# Side-chain replacements in a minibinder against a Nocardiopsis Roadblock/LAMTOR2 protein

The target was a Roadblock/LAMTOR2 domain-containing protein from Nocardiopsis.

Target sequence: MSSTAVSTERYLSCDGVVAAMLVDRATGQAHARSGAVSALPDPEHVADSHHLALDLALASREPAVRESVVTTDGHHVLTRAVPSPGADDALLVLVFDRARTNLALARLQADEHTAALLS

Starting binder sequence: SDKEYINSDSVTIIALLPGGTLAQTNYDRKLTVEELKEILKEFFEEIPEDFGVSDKSKIELEINGIKIKINGDDFDLSPLLN

The two are predicted to dock like this:
């Protein structure tokens, strides 16, 4: 049974996650923010970047973009499309502290939490 | 000797991986052609471990909004120079 409430606070209990956000894919507005807000990217930039990634995938005949990973000096910023009420998926943004995790582990954490949303 | 630079004060590297993963890395400084080649070489060497991708021939590469042609182990960076 899927949840009808939108919350990001539970993601803060995951190893290495310092911030989480849900972004409306169509509008670029954040539905929820949790954790170290200063580490979160601009939600409109997240939506714009996702749309540009879809354009690149379309031009390259890749079926879909399901995940994006932005790596900086201090963080891995993972973005995934997740189910949402309405016409478009929401974008789940998880910010991982690179000192506490690595990219392979961060991606596993994102997989587990995305699966939880779908169940 | 004179070093050749990418024609920009910053470099955004975007790779579209098979399976629908987009990987991005940003450099907020000027890079030489040699620096960028080393960065790309290391990135492609790390992809199997970081992303679980075995077929590197399906990677699409874009740098600063420009699609980059990959010829085996070489990258055609000429569009980034002017």
């Amino acid at each position: 049974m899927s949840s009808t409430a939108v919350s990001t606070e539970r993601y803060l209990s995951c190893d290495g996650v310092v911030a989480a956000m849900l972004v409306d894919r169509a509008t670029g507005q954040a539905h929820a923010r949790s954790g170290a807000v200063s580490a979160l990217p601009d939600p409109e930039h997240v939506a714009d970047s996702h749309h540009l990634a879809l354009d690149l995938a379309l031009a390259s005949r890749e079926p879909a973009v399901r995940e994006s990973v932005v790596t900086t000096d201090g963080h891995h910023v993972l973005t995934r499309a997740v189910p949402s009420p309405g016409a478009d998926d929401a974008l789940l943004v998880l910010v991982f502290d690179r000192a506490r995790t690595n990219l392979a582990l961060a991606r596993l954490q994102a997989d587990e939490h995305t699966a939880a949303l779908l169940s | 000797s004179d070093k050749e630079y990418i024609n920009s004060d910053s470099v955004t590297i975007i790779a579209l991986l098979p399976g629908g993963t987009l990987a991005q890395t940003n450099y907020d400084r000027k890079l030489t052609v040699e620096e960028l080649k080393e960065i790309l070489k290391e990135f492609f060497e790390e992809i199997p471990e970081d992303f679980g991708v075995s077929d590197k021939s399906k990677i699409e590469l874009e740098i600063n909004g420009i699609k980059i042609k990959i010829n085996g182990d070489d990258f055609d960076l000429s569009p980034l120079l002017n």

All structures and binding outcomes were computed predictions, not measurements.

## L22S+F51S

Relative to the starting design, the first incumbent, L22S+F51S was predicted to impair binding. Binder L22, in strand 2, had rested against target A53 and S68, while binder F51, in helix 1, had met target L103 and R107. The mutant could not be placed reliably on the target. Small polar serines probably supplied too little nonpolar surface, although the two effects were not separated.

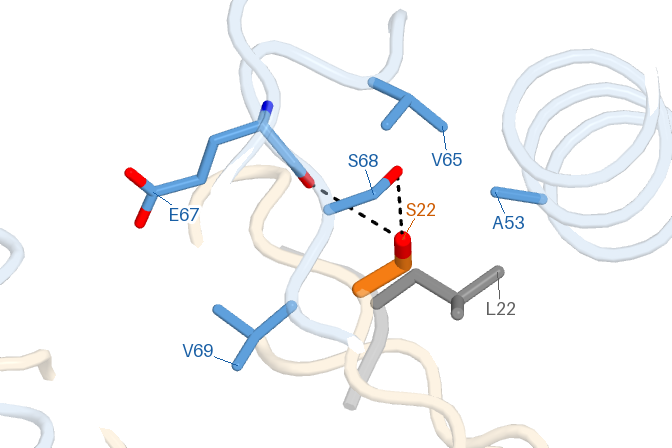
L22S is shown with the old side chain in gray, the new one in orange, and target A53, V65 and E67 to V69 in blue. In every panel, a dashed line is a polar contact in that particular model; the text goes by what most predictions agree on, which may be fewer bonds.

## L17S+G20Y

Computed binding went down with L17S+G20Y. Binder L17 had only grazed target E62, whereas the backbone of G20, in strand 2, had hydrogen-bonded to target E62, R66 and E67. No dependable complex emerged. Tyrosine may have suited that backbone less well than flexible glycine, or serine may have loosened the binder's strand 1.

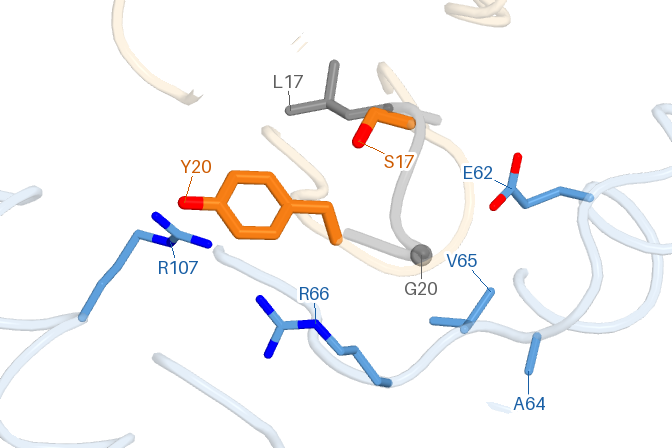
L17S+G20Y is overlaid on the incumbent's pose near target E62, A64, V65 and R66.

## L22V+Q24D

The L22V+Q24D mutant was predicted to be damaging. Both binder positions had paired, backbone to backbone, with a target strand: L22 with E67 and V69, and Q24 with V69 and T71. Q24 had also lain against target V70. Shorter side chains might have covered this strand less well, but the mutant's binding mode was uncertain.

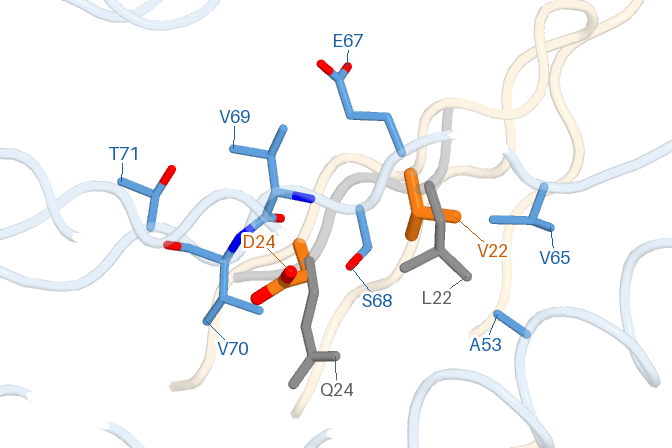
L22V+Q24D is superposed on the incumbent's pose along target E67 to T71.

## D50N+E60H

D50N+E60H was predicted to improve binding greatly. In binder helix 1, N50 kept the aspartate's contact with target L103 and added a backbone hydrogen bond to target R107. In strand 3, H60 lay against target S60 as the glutamate had, while binder G20 lost its bond to target E62. Removing two negative charges may have eased the approach to an acidic target, but neither replacement could be credited alone. This mutant became the incumbent.

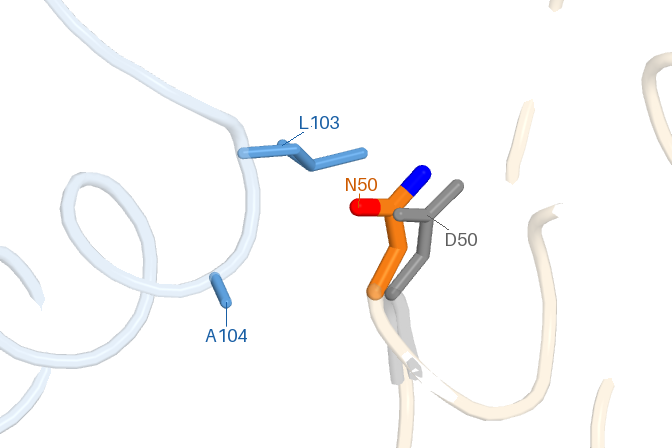
D50N is shown beside target L103 and A104.

## L22V+A23V

With L22V+A23V, computed binding fell. Binder V22 preserved the backbone pairing and the contact with target A53, but exchanged target S68 for V65. Binder residue 23 only brushed target V69 as either alanine or valine. Since the pairing survived, a poorer fit of the shorter, branched side chain at 22 was one plausible cause.

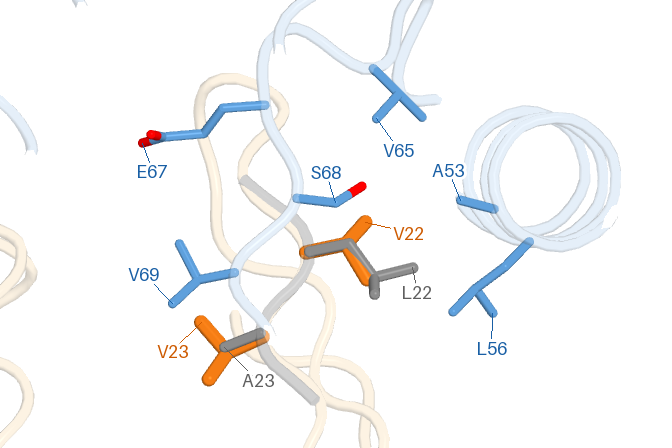
L22V+A23V is shown among target A53, V65, S68 and V69.

## T21N+F51L

T21N+F51L was predicted to be severely damaging. Binder T21 had both touched and hydrogen-bonded to target E67, and F51 had lain against target L103 and R107. The mutant had no trustworthy docked arrangement, perhaps because the strand contact and the helix contact were disturbed together.

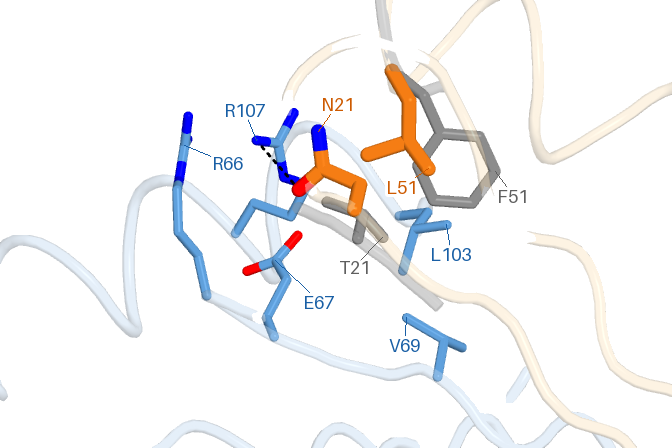
T21N+F51L is shown with target E67, V69, L103 and R107.

## F51N

The single replacement F51N sharply lowered computed binding. Where phenylalanine had engaged target L103 and R107, asparagine made no lasting contact, and neighbouring binder N50 lost its hold on both residues too. New contacts, from binder G19, T21 and E46 to target R66, R107 and N102 respectively, did not compensate. A small amide apparently could not replace a ring against leucine and the aliphatic stem of arginine.

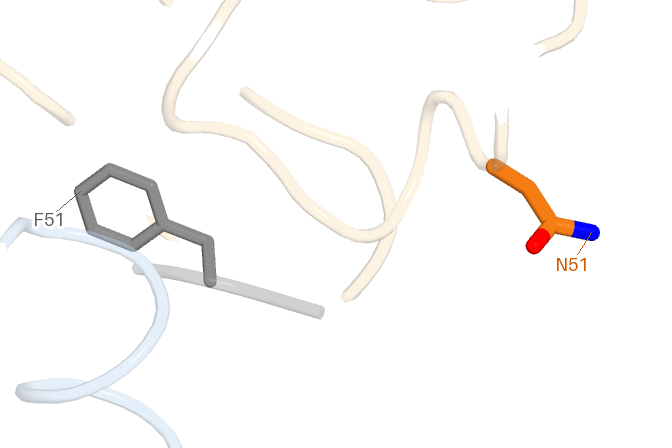
F51N is shown with the old binder laid onto the new pose and no target residue near enough to draw.

## N50Y+H60Y

N50Y+H60Y was predicted to impair binding. Binder Y50 gave up the asparagine's interactions with target L103 and R107 without finding a stable partner, and binder F51 also parted from L103. Binder Y60 met target L56 instead of S60. The added bulk seemed to unsettle the helix 1 contacts, though either tyrosine could have contributed.

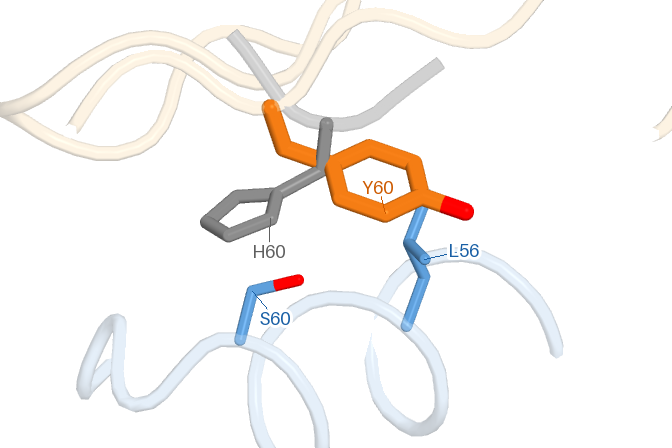
H60Y is shown next to target L56 and S60.

## L22V+E49I

Computed binding declined for L22V+E49I. Binder V22 retained the leucine's partners and added target V65, while binder residue 49 lost a marginal contact with target A104. These small shifts did not explain the outcome, although L22V had also featured in earlier unfavorable mutants.

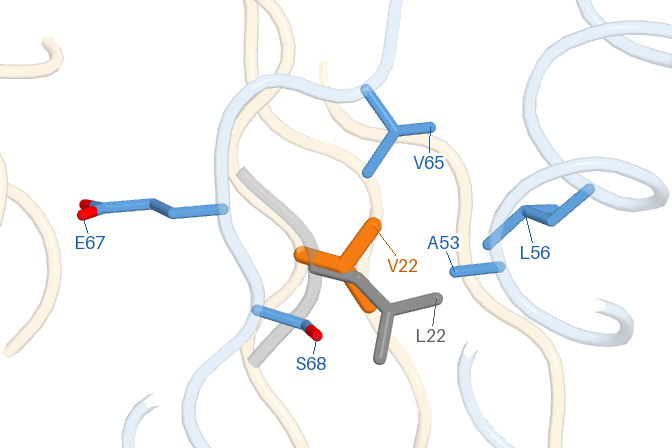
L22V is shown facing target A53, L56, V65, E67 and S68.

## I14V+L16M

I14V+L16M, in binder strand 1, was predicted to be advantageous. M16 kept the leucine's contacts with target L56, A57 and E62 and also reached S60. Binder I14 had skimmed target L52 and L56, and V14 skimmed only L56. Elsewhere, binder G19 gained a backbone hydrogen bond to target E62, binder L22 and H60 picked up target L56, and L22 left target S68. Flexible methionine may have followed the end of the target helix more closely, though it was not tested alone. Both replacements were carried forward.

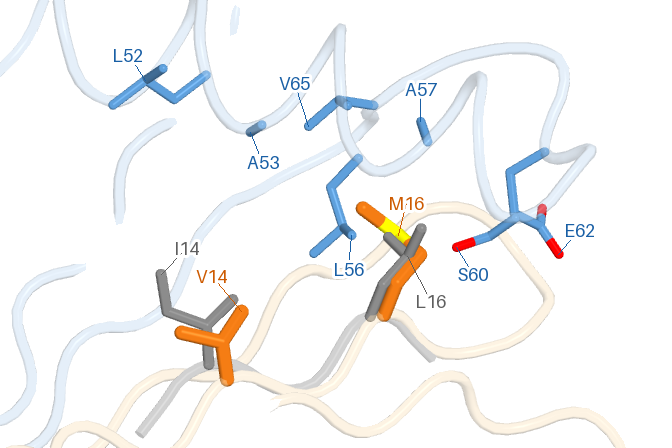
I14V+L16M is shown against target L52, L56, A57, S60 and E62.

## P18R+T25Q

A large drop in computed binding followed P18R+T25Q. Binder P18 and T25 had made only glancing contact with target E62 and T71 respectively, yet no convincing complex was obtained. Those contacts explained little; proline may have been shaping the loop that led into binder strand 2.

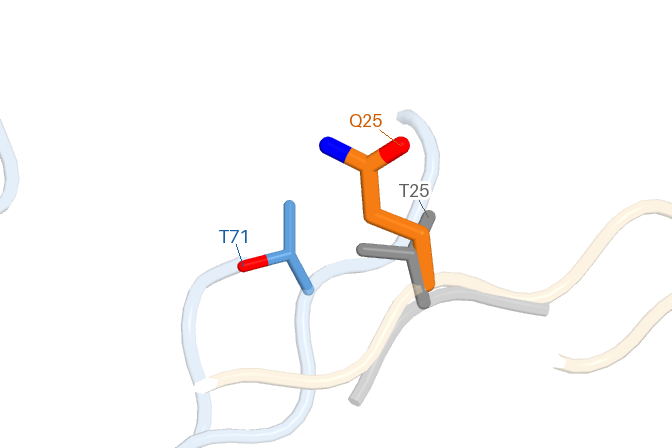
T25Q is overlaid on the incumbent's pose beside target T71.

## F51L

F51L alone was predicted to impair binding severely. Binder L51 still met target R107 but no longer reached L103. Binder N50 also lost L103, and binder H60 lost a hydrogen bond to target S60. Hydrophobicity thus appeared insufficient at position 51 without the reach or flat face of the ring.

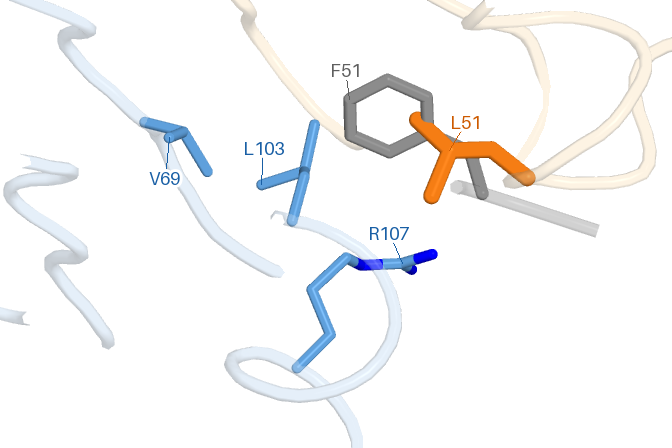
F51L is shown among target V69, L103 and R107.

## L17A+G19I

Computed binding went down steeply with L17A+G19I. Binder L17 had been barely within reach of target E62, to which the loop residue G19 had made a backbone hydrogen bond. The mutant's placement was unresolved. Glycine permits turn geometries that β-branched isoleucine resists, so loop strain was a possible cause, as was loss of the leucine's bulk.

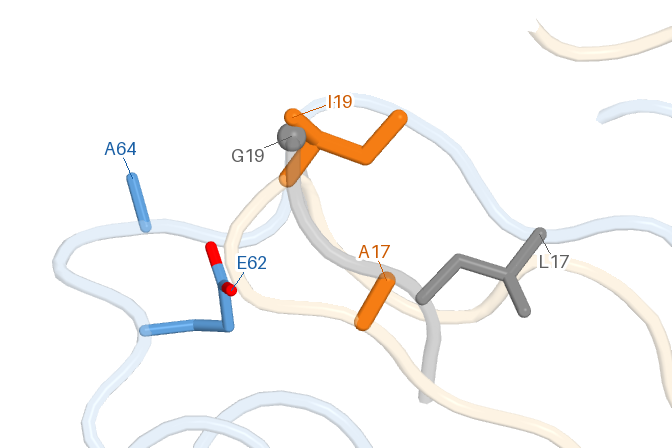
L17A+G19I is superposed on the incumbent's pose near target E62 and A64.

## M16F+G20F

M16F+G20F was predicted to be highly damaging. Binder M16 had nestled among target L56, A57, S60 and E62, and G20 had paired with the backbone of target R66 and E67. Two rigid rings may have crowded this corner of the interface, but there was no reliable pose to confirm it.

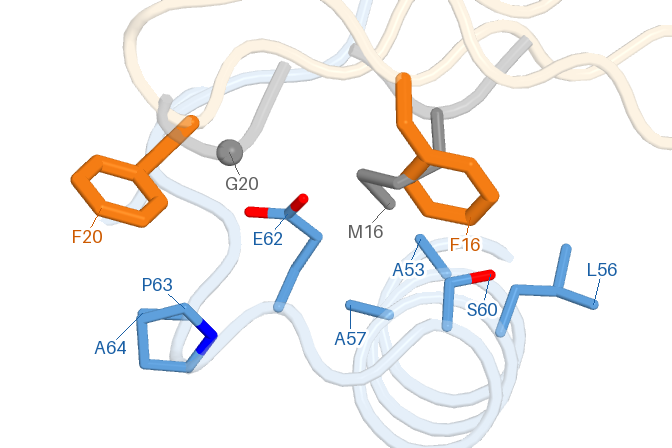
M16F+G20F is shown with target L56, A57, S60 and E62 to A64.

## E62F

E62F, in binder strand 3, was predicted to improve binding. The glutamate had scarcely reached target L56, whereas phenylalanine settled onto both L56 and A59. Covering this nonpolar helix surface with a ring in place of a charge probably accounted for the gain. Binder V14 gained packing with target L56, L22 regained target S68, and T25 bonded to the backbone of target T71. Meanwhile binder L22 and H60 released L56, and T21 lost a hydrogen bond to target R107. The mutant became the incumbent.

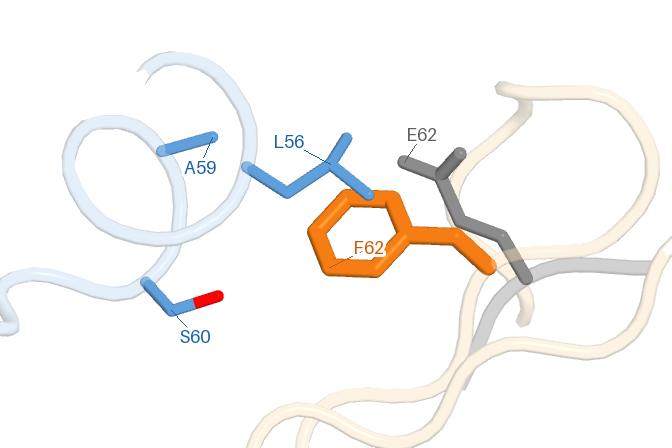
Binder E62F is shown beside target L56, A59 and S60.

## P18L+Q24M

For P18L+Q24M, computed binding fell far below that of the incumbent. Binder P18 had hardly contacted target E62, while Q24 had paired with target V69 and T71 and leaned on V70. No well-defined complex resulted. Methionine can make the same backbone bonds, which suggested that the lost proline or the glutamine side chain mattered.

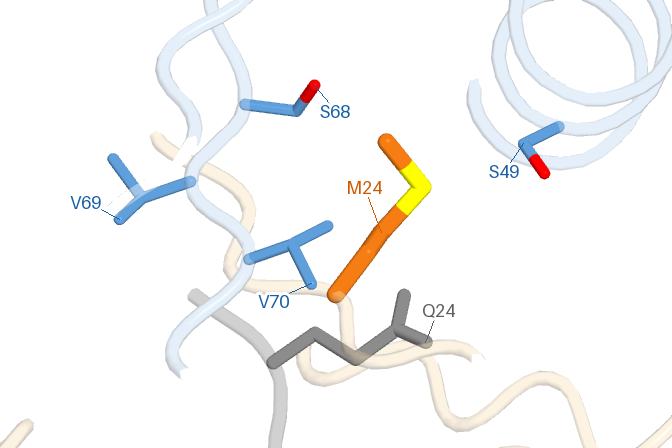
Q24M is shown near target S49, S68, V69 and V70.

## V14I+E49K

V14I+E49K was predicted to be tolerated, leaving binding about unchanged. Binder I14 contacted target L56 as valine had, and residue 49 stayed at the fringe of target A104 despite its reversed charge. Neither site appeared sensitive to these replacements, and the incumbent was retained.

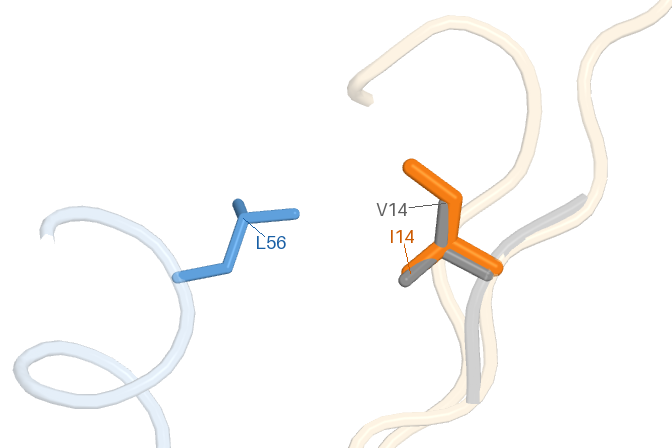
V14I is shown against target L56.

## G20Y

On its own, G20Y was predicted to impair binding. Binder Y20 kept the backbone pairing with target R66 and E67 and added packing along the target loop from P63 to R66. However, binder M16 lost target S60, and binder F62 lost target A59. Accommodating the ring apparently cost more at the target helix than it gained at the loop.

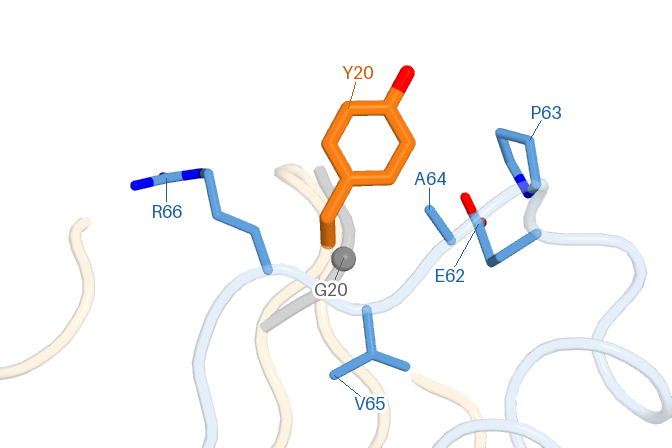
G20Y is shown along target E62 to R66.

## F51M

F51M lowered computed binding by a wide margin. Binder M51 maintained contact with target L103 and R107 and even added a backbone hydrogen bond to R107, but lacked the phenylalanine's contact with target V69. Binder F62 also slipped off target A59. The ring seemed to bridge the target's strand and helix in a way that methionine could not.

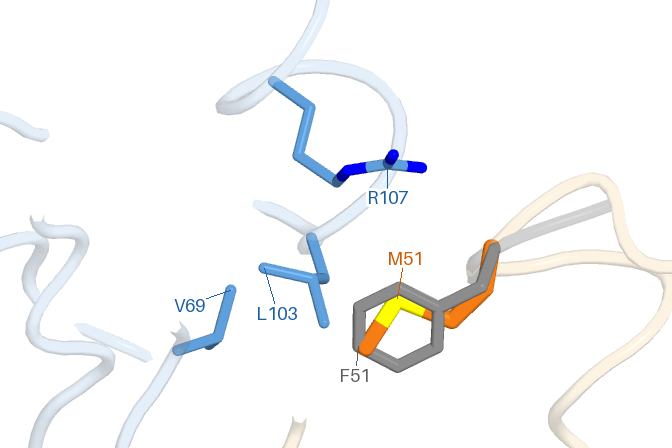
F51M is shown with target V69, L103 and R107.

## I14V+L16M+D50N+E60H+E62F

The best design overall carried these five replacements. Its interface was modelled with confidence, and its predicted binding was far better than that of the starting design.

Final binder sequence: SDKEYINSDSVTIVAMLPGGTLAQTNYDRKLTVEELKEILKEFFEEIPENFGVSDKSKIHLFINGIKIKINGDDFDLSPLLN

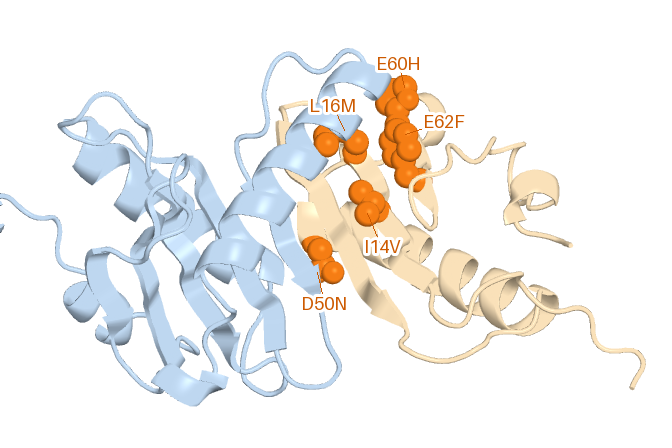
The whole final complex is shown with the target in pale blue, the binder in pale orange, and side chains differing from the start as orange spheres.

The predictions favored a binder whose strand 2 paired with target R66 to T71 through the backbones of G20, L22 and Q24. On one side, the target helix from A53 to S60 was best covered by largely nonpolar binder side chains: leucine at 22, methionine at 16, phenylalanine at 62, and valine or isoleucine at 14. On the other, target V69, L103 and R107 called for phenylalanine at binder position 51, where asparagine, leucine and methionine each carried a large predicted cost. Asparagine at binder position 50 and histidine at 60 were preferred, as a pair, to acidic residues or tyrosines.

The predictions also argued against shortening binder L22 or disturbing binder L17, P18 and G19, although that evidence came only from double mutants. They favored keeping glycine at binder position 20, where a bulky ring touched more of the target yet lowered computed binding.